A leucine near the end of a target helix lay in the middle of this binding site, with methionines nearby and charged side chains beyond them. It belonged to a phage protein from Gammaproteobacteria, of which the sequence here may be a single domain. All structures and binding outcomes below were computational estimates, and none was measured.

Target sequence: MTREQIKEMMDAYLKAEMEILQGKSITFNGQSMTMENLSEIRKGREYWERRYSQSSTSSRKSPGYKLARF

Starting minibinder, 86 residues: SSLRMRLIRMQKRLIRDRLKGGIGVAAEIKARLKELEKAARKAGDREIFELARLVRGYADGPPSTLMQILDVVEKVKAKQEAAEAQ

Structure prediction before any mutation:
Amino acid sequence: MTREQIKEMMDAYLKAEMEILQGKSITFNGQSMTMENLSEIRKGREYWERRYSQSSTSSRKSPGYKLARF
Amino acid sequence: SSLRMRLIRMQKRLIRDRLKGGIGVAAEIKARLKELEKAARKAGDREIFELARLVRGYADGPPSTLMQILDVVEKVKAKQEAAEAQ
Repeated sequence: MTREQIKEMMDAYLKAEMEILQGKSITFNGQSMTMENLSEIRKGREYWERRYSQSSTSSRKSPGYKLARF
Repeated sequence: SSLRMRLIRMQKRLIRDRLKGGIGVAAEIKARLKELEKAARKAGDREIFELARLVRGYADGPPSTLMQILDVVEKVKAKQEAAEAQ
């Protein structure tokens, strides 16, 4: 995948995460996603963010947060 | 509630600094966000908890992303205020 395609995936997961946090029920990758699916969506965002960081030669670092139990 | 307003204030300050090319407030805001996350978890406010974590993860990131997250935080504020009124 190109770096731009990786960014598109990263942005799609970020948007999905933000929409779920507003309390929306969304359709994502052919699946209905709600707050119950937040961990799944977040894992996808983290994966693509890691890939985007690895595909770049810039000094920009990956987001540094830890998943907390809830 | 006050947790949302604290997040909004921190986020607006962070965005303002990033738009001015600043590099100094991110570390301070990250520390304050960790304290806000603890308070949100204790209060059972999952939305603010997860949003605060998202903001902390993007504290050094693009201002455009921080602005998108701020829009969400403000919408969550309106929803929570309606729930508190009932």

That leucine, target L21, met E50 and L51 of the binder's third helix. Along the same helix, binder R46, L54 and Y58 reached other parts of the site, while V72 on helix 4 rested against target M18 and Q22. Each trial edited the working design, meaning the best variant up to that point, and was compared with it.

## Trial 1: position 51

Changing L to A at position 51 was predicted to destabilize the complex. Binder L51, on helix 3, had rested against target L21, and the alanine variant could not be placed reliably on the target. A lone methyl group was probably too short to maintain that hydrophobic contact. The working design kept its leucine.

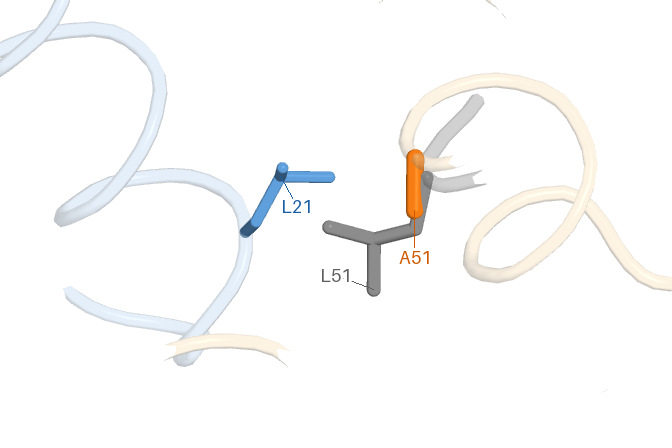
L to A at position 51 beside target L21, with the old side chain gray, the new one orange and the target residue blue. The close-ups each come from a single predicted structure, whose polar contacts are dashed; the discussion ignores those that don't recur across predictions.

## Trial 2: positions 45 and 54

Together, D to G at position 45 and L to K at position 54 were expected to hurt badly. Binder D45 sat in a loop without a consistent target partner, whereas L54 on helix 3 lay against target L14 and R45. The variant had no dependable binding arrangement and was dropped. Lysine may have forced a positive charge between a leucine and an arginine, although glycine could also have loosened the loop.

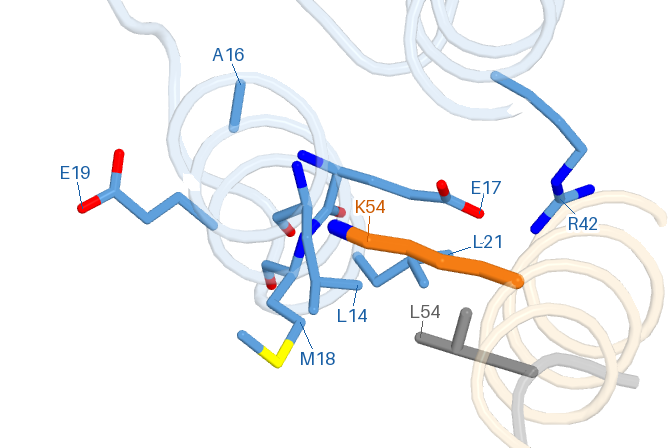
L to K at position 54, overlaid on the earlier pose, with target residues including L14, E17, M18 and L21.

## Trial 3: position 53

With R to P at position 53, predicted affinity fell steeply. Binder R53 had been close to target R42, a potentially repulsive pairing, yet its replacement left the binder's placement uncertain. Proline lacks the backbone hydrogen-bond donor that a helix needs, so distortion of helix 3 probably outweighed any electrostatic relief. Arginine stayed.

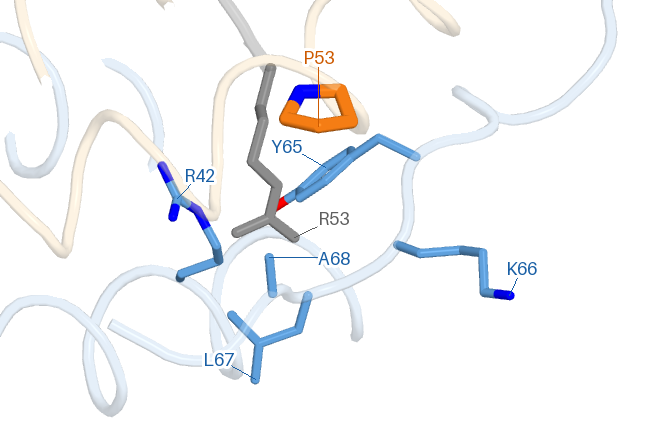
R to P at position 53, superimposed on the earlier pose, with target R42 and Y65 through A68.

## Trial 4: position 49

The edit F to L at position 49 was predicted to be very harmful. Binder F49, on helix 3, had no persistent target contact, and the variant gave no convincing complex, so the contacts did not explain the loss. The ring, which was retained, may have supported the binder's own fold.

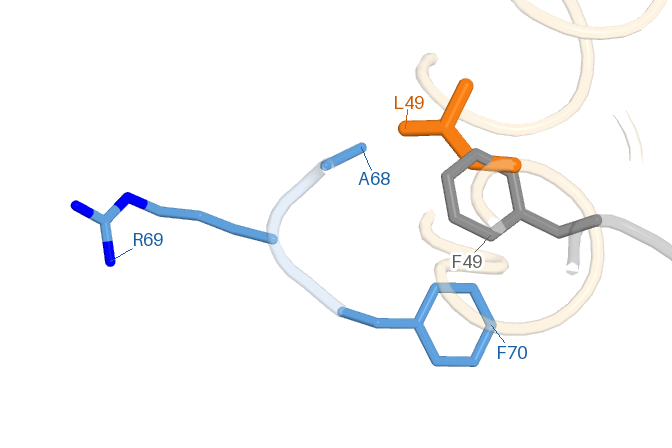
F to L at position 49, laid over the earlier pose, with target A68, R69 and F70.

## Trial 5: positions 46, 50 and 53

This trial combined R to V at position 46, E to R at position 50 and R to M at position 53, and was expected to hurt. On helix 3, binder R46 had touched target M35, and R53 had neighboured target R42. Binder E50 had leaned on target L21 and L38 while forming a salt bridge with R42.

No reliable pose emerged, and the set was discarded. Reversing the charge at position 50 plausibly turned attraction into repulsion, but its effect could not be separated from the others.

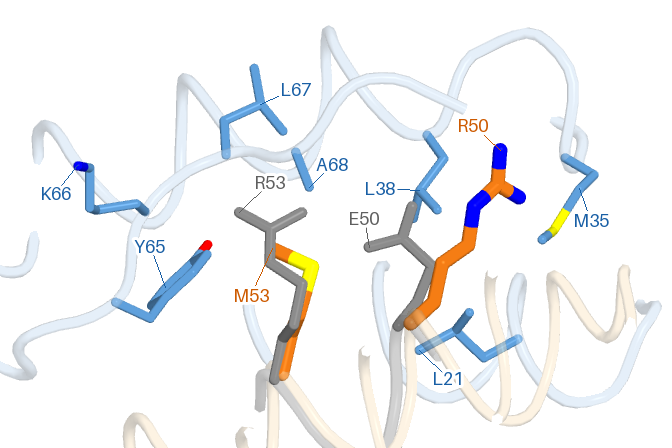
E to R at position 50 and R to M at position 53, overlaid on the earlier pose, with target residues including L21, M35 and L38.

## Trial 6: positions 46 and 58

Pairing R to P at position 46 with Y to D at position 58 was predicted to destabilize the complex severely. Binder R46 had met target M35, while Y58, farther along helix 3, had covered target L14 and hydrogen-bonded to E49. The variant's position on the target was unresolved. Aspartate would remove the ring and bring negative charge toward a glutamate, and proline might disturb the helix. Neither edit was kept.

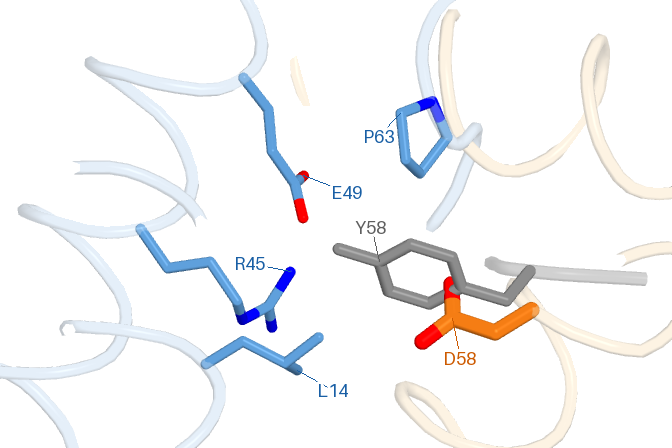
Y to D at position 58, placed on the earlier pose, with target L14, R45, E49 and P63.

## Trial 7: positions 47 and 57

With E to R at position 47 and G to A at position 57, predicted affinity rose sharply. Binder E47 had only grazed target L21 and M35. Arginine settled against both and hydrogen-bonded to the backbone of L21, a role suited to its long aliphatic stem and donor-rich tip. Binder A57 brushed target R45, where glycine had made no lasting contact.

Alanine may also have steadied helix 3, and the binder shifted on the target, so neither edit could claim the gain alone. Both entered the working design.

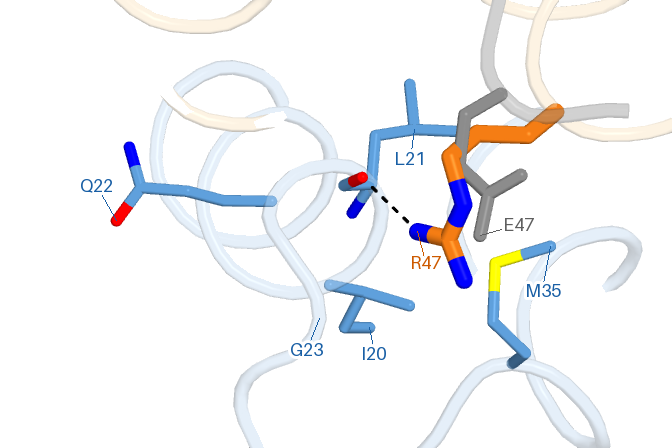
E to R at position 47, with target I20 through G23 and M35.

## Trial 8: positions 23, 51 and 69

The combination of I to P at position 23, L to I at position 51 and I to L at position 69 was predicted to stabilize the complex. Binder position 23, in helix 2, had no regular target partner before or after, and I51 preserved the contact with target L21. On helix 4, L69 pressed against target M18, which isoleucine had scarcely reached. Binder L54 also gained contact with target E17.

A closer hydrophobic fit was a plausible cause, though no edit was tested separately. All three were carried forward.

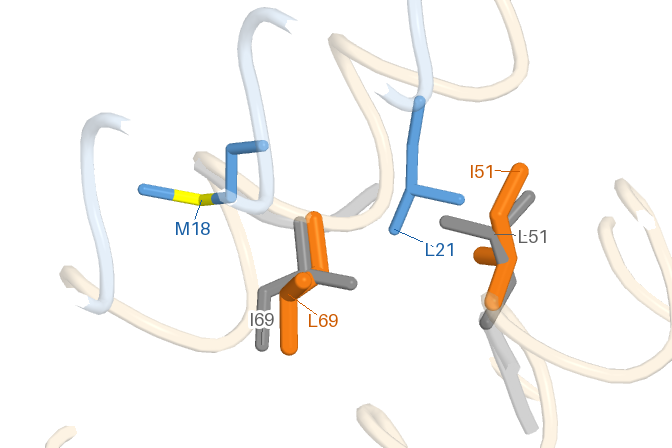
L to I at position 51 and I to L at position 69, with target M18 and L21.

## Trial 9: positions 14 and 54

Introducing L to F at position 14 and L to F at position 54 was predicted to be highly harmful. Binder position 14, in helix 1, made no steady target contact in either form. Binder F54 kept the leucine's contacts with target L14, E17 and R45 and added M18 and L21, while binder Y58 gained target R45.

Broader contact evidently did not ensure a better fit. One ring might have crowded the interface, or the other the binder's own fold. Both leucines remained.

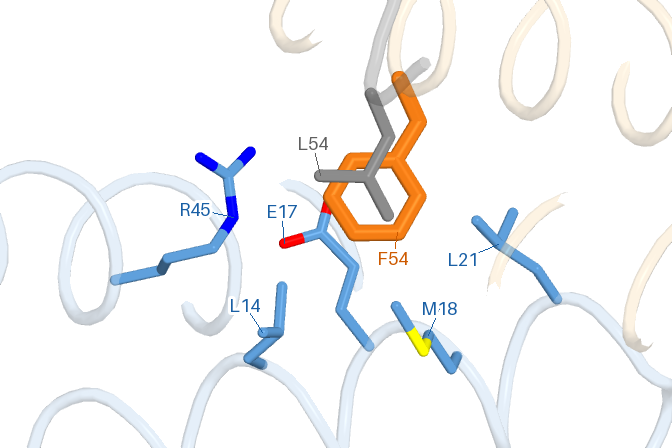
L to F at position 54 among target L14, E17, M18, L21 and R45.

## Trial 10: positions 47 and 53

After R to E at position 47 and R to L at position 53, predicted affinity fell a long way. Binder R47 had hydrogen-bonded to the backbone of target I20 and L21 and lain against M35, whereas glutamate merely skimmed L21 and M35. Binder V72 also lost contact with target L21.

Binder L53 still touched target R42, now without the like-charge pairing. Suspicion therefore fell mainly on glutamate, whose side chain cannot donate hydrogen bonds to backbone carbonyls, although that edit was not isolated. Both arginines were retained.

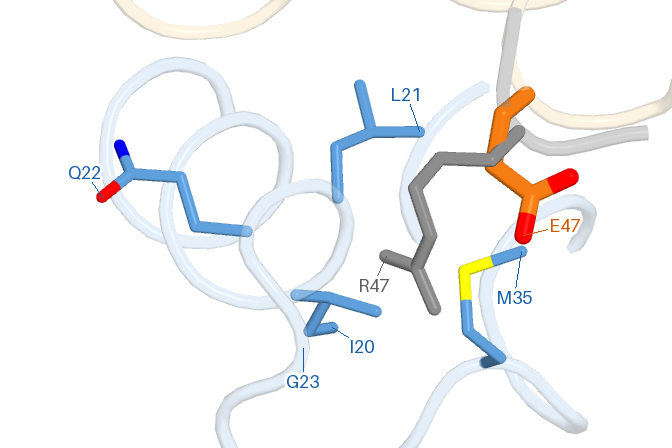
R to E at position 47 beside target I20, L21, Q22, G23 and M35.

## Trial 11: positions 46, 51 and 65

Taken together, R to Y at position 46, I to Y at position 51 and T to M at position 65 were expected to hurt greatly. Binder R46 had rested on target M35 and hydrogen-bonded to its backbone, I51 had met target L21, and T65 on helix 4 had lightly touched target L14. The variant had no trustworthy pose and was set aside. A lost hydrogen bond or excess bulk beside target L21 could have contributed.

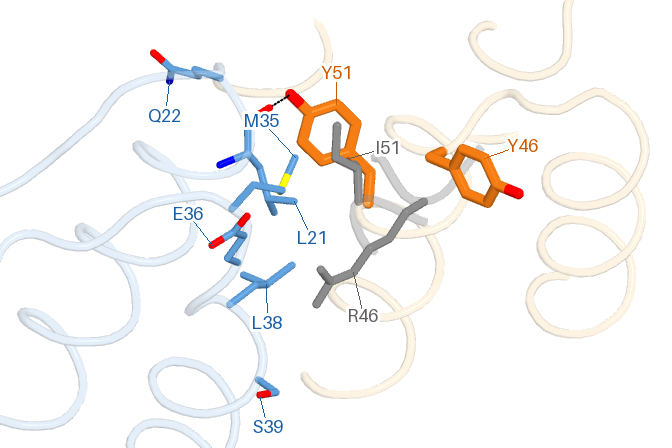
R to Y at position 46 and I to Y at position 51, with target residues including L21, Q22, M35 and L38.

## Trial 12: position 32

Switching R to E at position 32 was predicted to be harmless, with essentially no change either way. Neither side chain at this helix 2 position engaged the target consistently, which fitted its tolerance of a charge reversal. The working design kept R32.

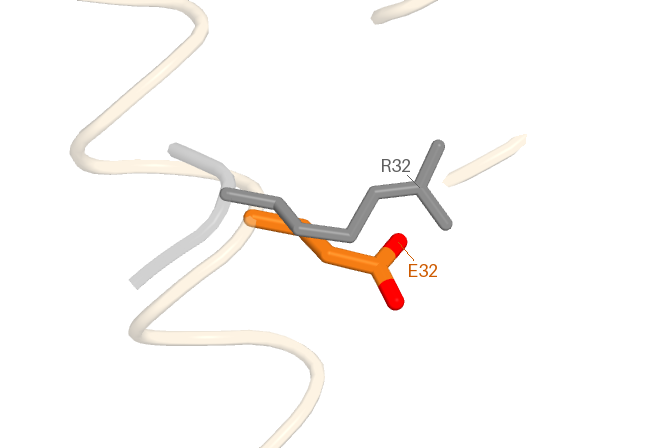
R to E at position 32, with no target residue near enough to draw.

## Trial 13: position 17

Changing D to R at position 17 was predicted to be helpful. This helix 1 position had no sustained target contact with either residue, and elsewhere binder V72 lost its contact with target L21. The contacts did not account for the gain, though altered charge interactions within the binder or at longer range were possible. R17 joined the working design.

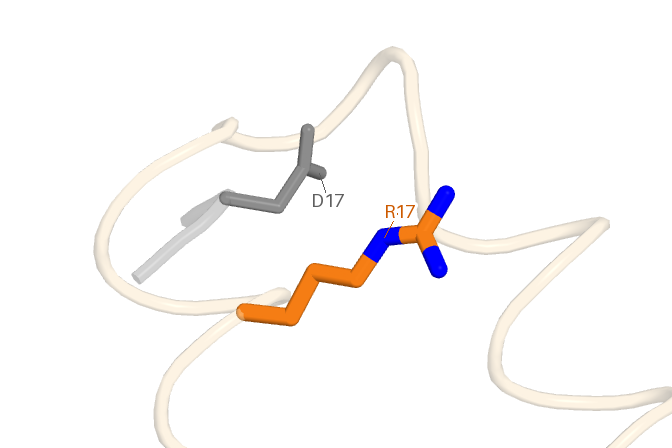
D to R at position 17, with the old binder overlaid on the new pose and no target residue close enough to show.

## Trial 14: position 68

The edit Q to F at position 68 was predicted to destabilize the complex strongly. Both side chains reached from helix 4 to target M18, and binder V72 regained target L21, so the contacts offered no clear cause. Aromatic rings often pair well with methionine, but this spot may have suited a slimmer, more polar side chain. Glutamine stayed.

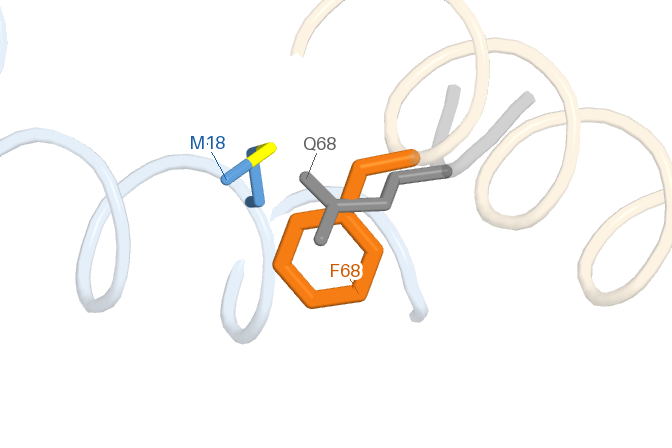
Q to F at position 68 next to target M18.

## Trial 15: positions 47 and 79

With R to F at position 47 and K to H at position 79, predicted affinity fell. Binder F47 lay against target L21, G23 and M35 but lacked arginine's hydrogen bonds to the I20 and L21 backbone. On helix 4, K79 had hydrogen-bonded to the backbone of target Q22, whereas histidine found no steady partner.

Binder E50 gained contact with target M35, and binder L54 with target L21. The extra packing apparently failed to repay the lost hydrogen bonds, and neither edit was adopted.

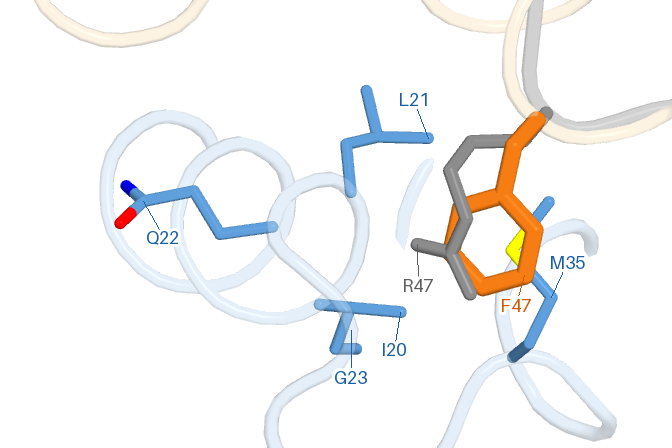
R to F at position 47, with target I20 through G23 and M35.

## Trial 16: positions 54 and 58

Combining L to F at position 54 with Y to N at position 58 was expected to hurt severely. Binder F54 added target M18 to the leucine's contacts. Binder N58 only grazed target R45 and E49, giving up tyrosine's packing against L14 and its hydrogen bond to E49. Asparagine was probably too short for either job, though F54 had also appeared in the steep loss of trial 9. The working design was unchanged.

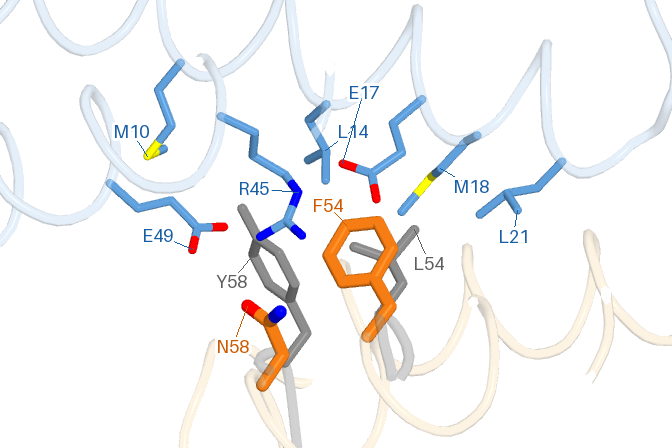
L to F at position 54 and Y to N at position 58, with target residues including L14, M18, R45 and E49.

## Trial 17: positions 46 and 72

The pair R to E at position 46 and V to A at position 72 was predicted to be very harmful. Binder E46 still touched target M35 but no longer hydrogen-bonded to its backbone. Binder A72 retained target M18 and Q22, and binder E50 picked up target L21. The missing donor, alanine's smaller hydrophobic surface, or both could have been responsible. The pair was not kept.

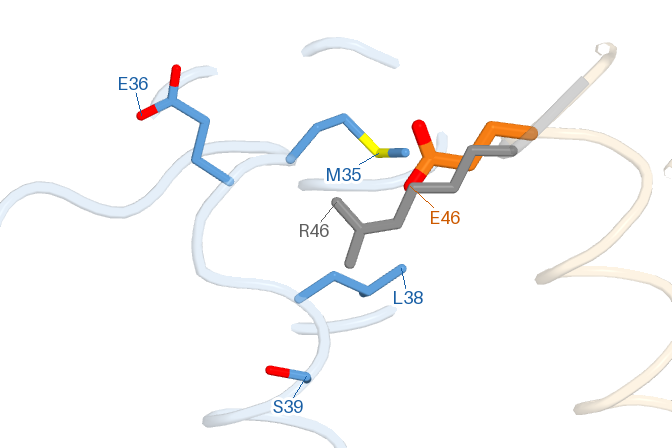
R to E at position 46 near target M35, E36, L38 and S39.

## Trial 18: positions 47 and 50

Following R to S at position 47 and E to M at position 50, predicted affinity fell sharply. Binder R47 had hydrogen-bonded to the target backbone at I20 and L21 and nestled against L21 and M35. Binder E50 had touched target L38 and formed the salt bridge with R42. The variant could not be positioned with confidence and was rejected. Serine presumably lacked arginine's reach, and neutral methionine could not replace the charge pair.

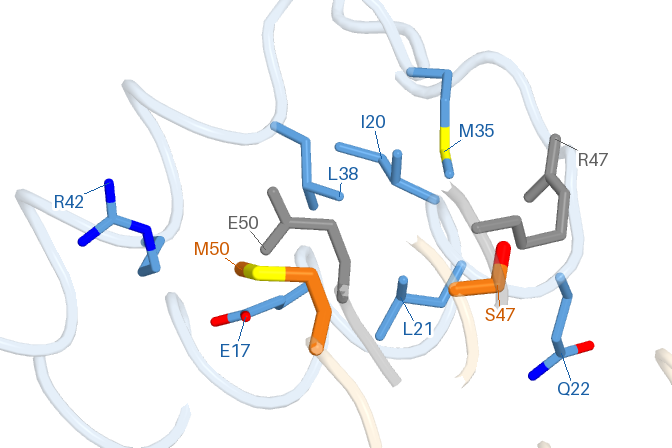
R to S at position 47 and E to M at position 50, with target residues including I20, L21, M35, L38 and R42.

## The resulting design and the site

The best design overall was that of trial 13, with a confidently modelled interface and predicted binding far better than at the start. It carried D to R at position 17, I to P at position 23, E to R at position 47, L to I at position 51, G to A at position 57 and I to L at position 69.

Final sequence: SSLRMRLIRMQKRLIRRRLKGGPGVAAEIKARLKELEKAARKAGDRRIFEIARLVRAYADGPPSTLMQLLDVVEKVKAKQEAAEAQ

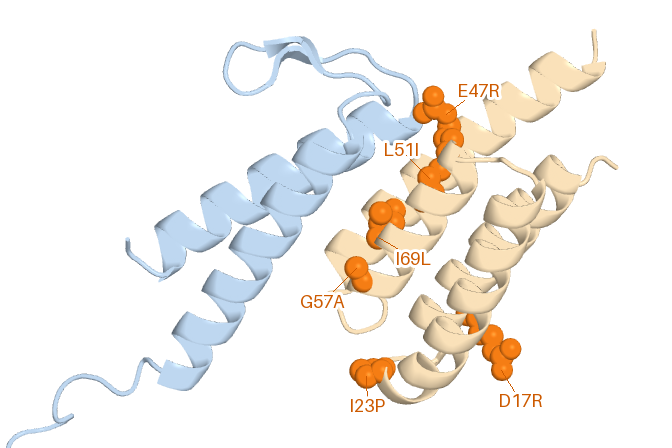
The whole final complex, with the target pale blue, the binder pale orange and side chains that differ from the start as orange spheres.

The predictions favored a hydrophobic centre built from moderately sized aliphatic side chains. On the binder, I51 met target L21, L54 met target L14, E17 and R45, and L69 and V72 covered target M18 alongside the polar Q68. Around that centre they favored long hydrogen-bond donors reaching the target backbone: binder R46 to M35, R47 to I20 and L21, and K79 to Q22. An acidic residue at binder position 50 complemented target R42, and tyrosine at 58 offered both a ring for target L14 and a hydroxyl for target E49.

Single edits argued against alanine at binder position 51, proline at 53, leucine at 49 and phenylalanine at 68. Less certainly, because the edits came in groups, the predictions disfavored aromatic rings at 51 or 54, lysine at 54, short polar residues at 58, and loss of the acid at 50 or of the long donors at 46, 47 and 79.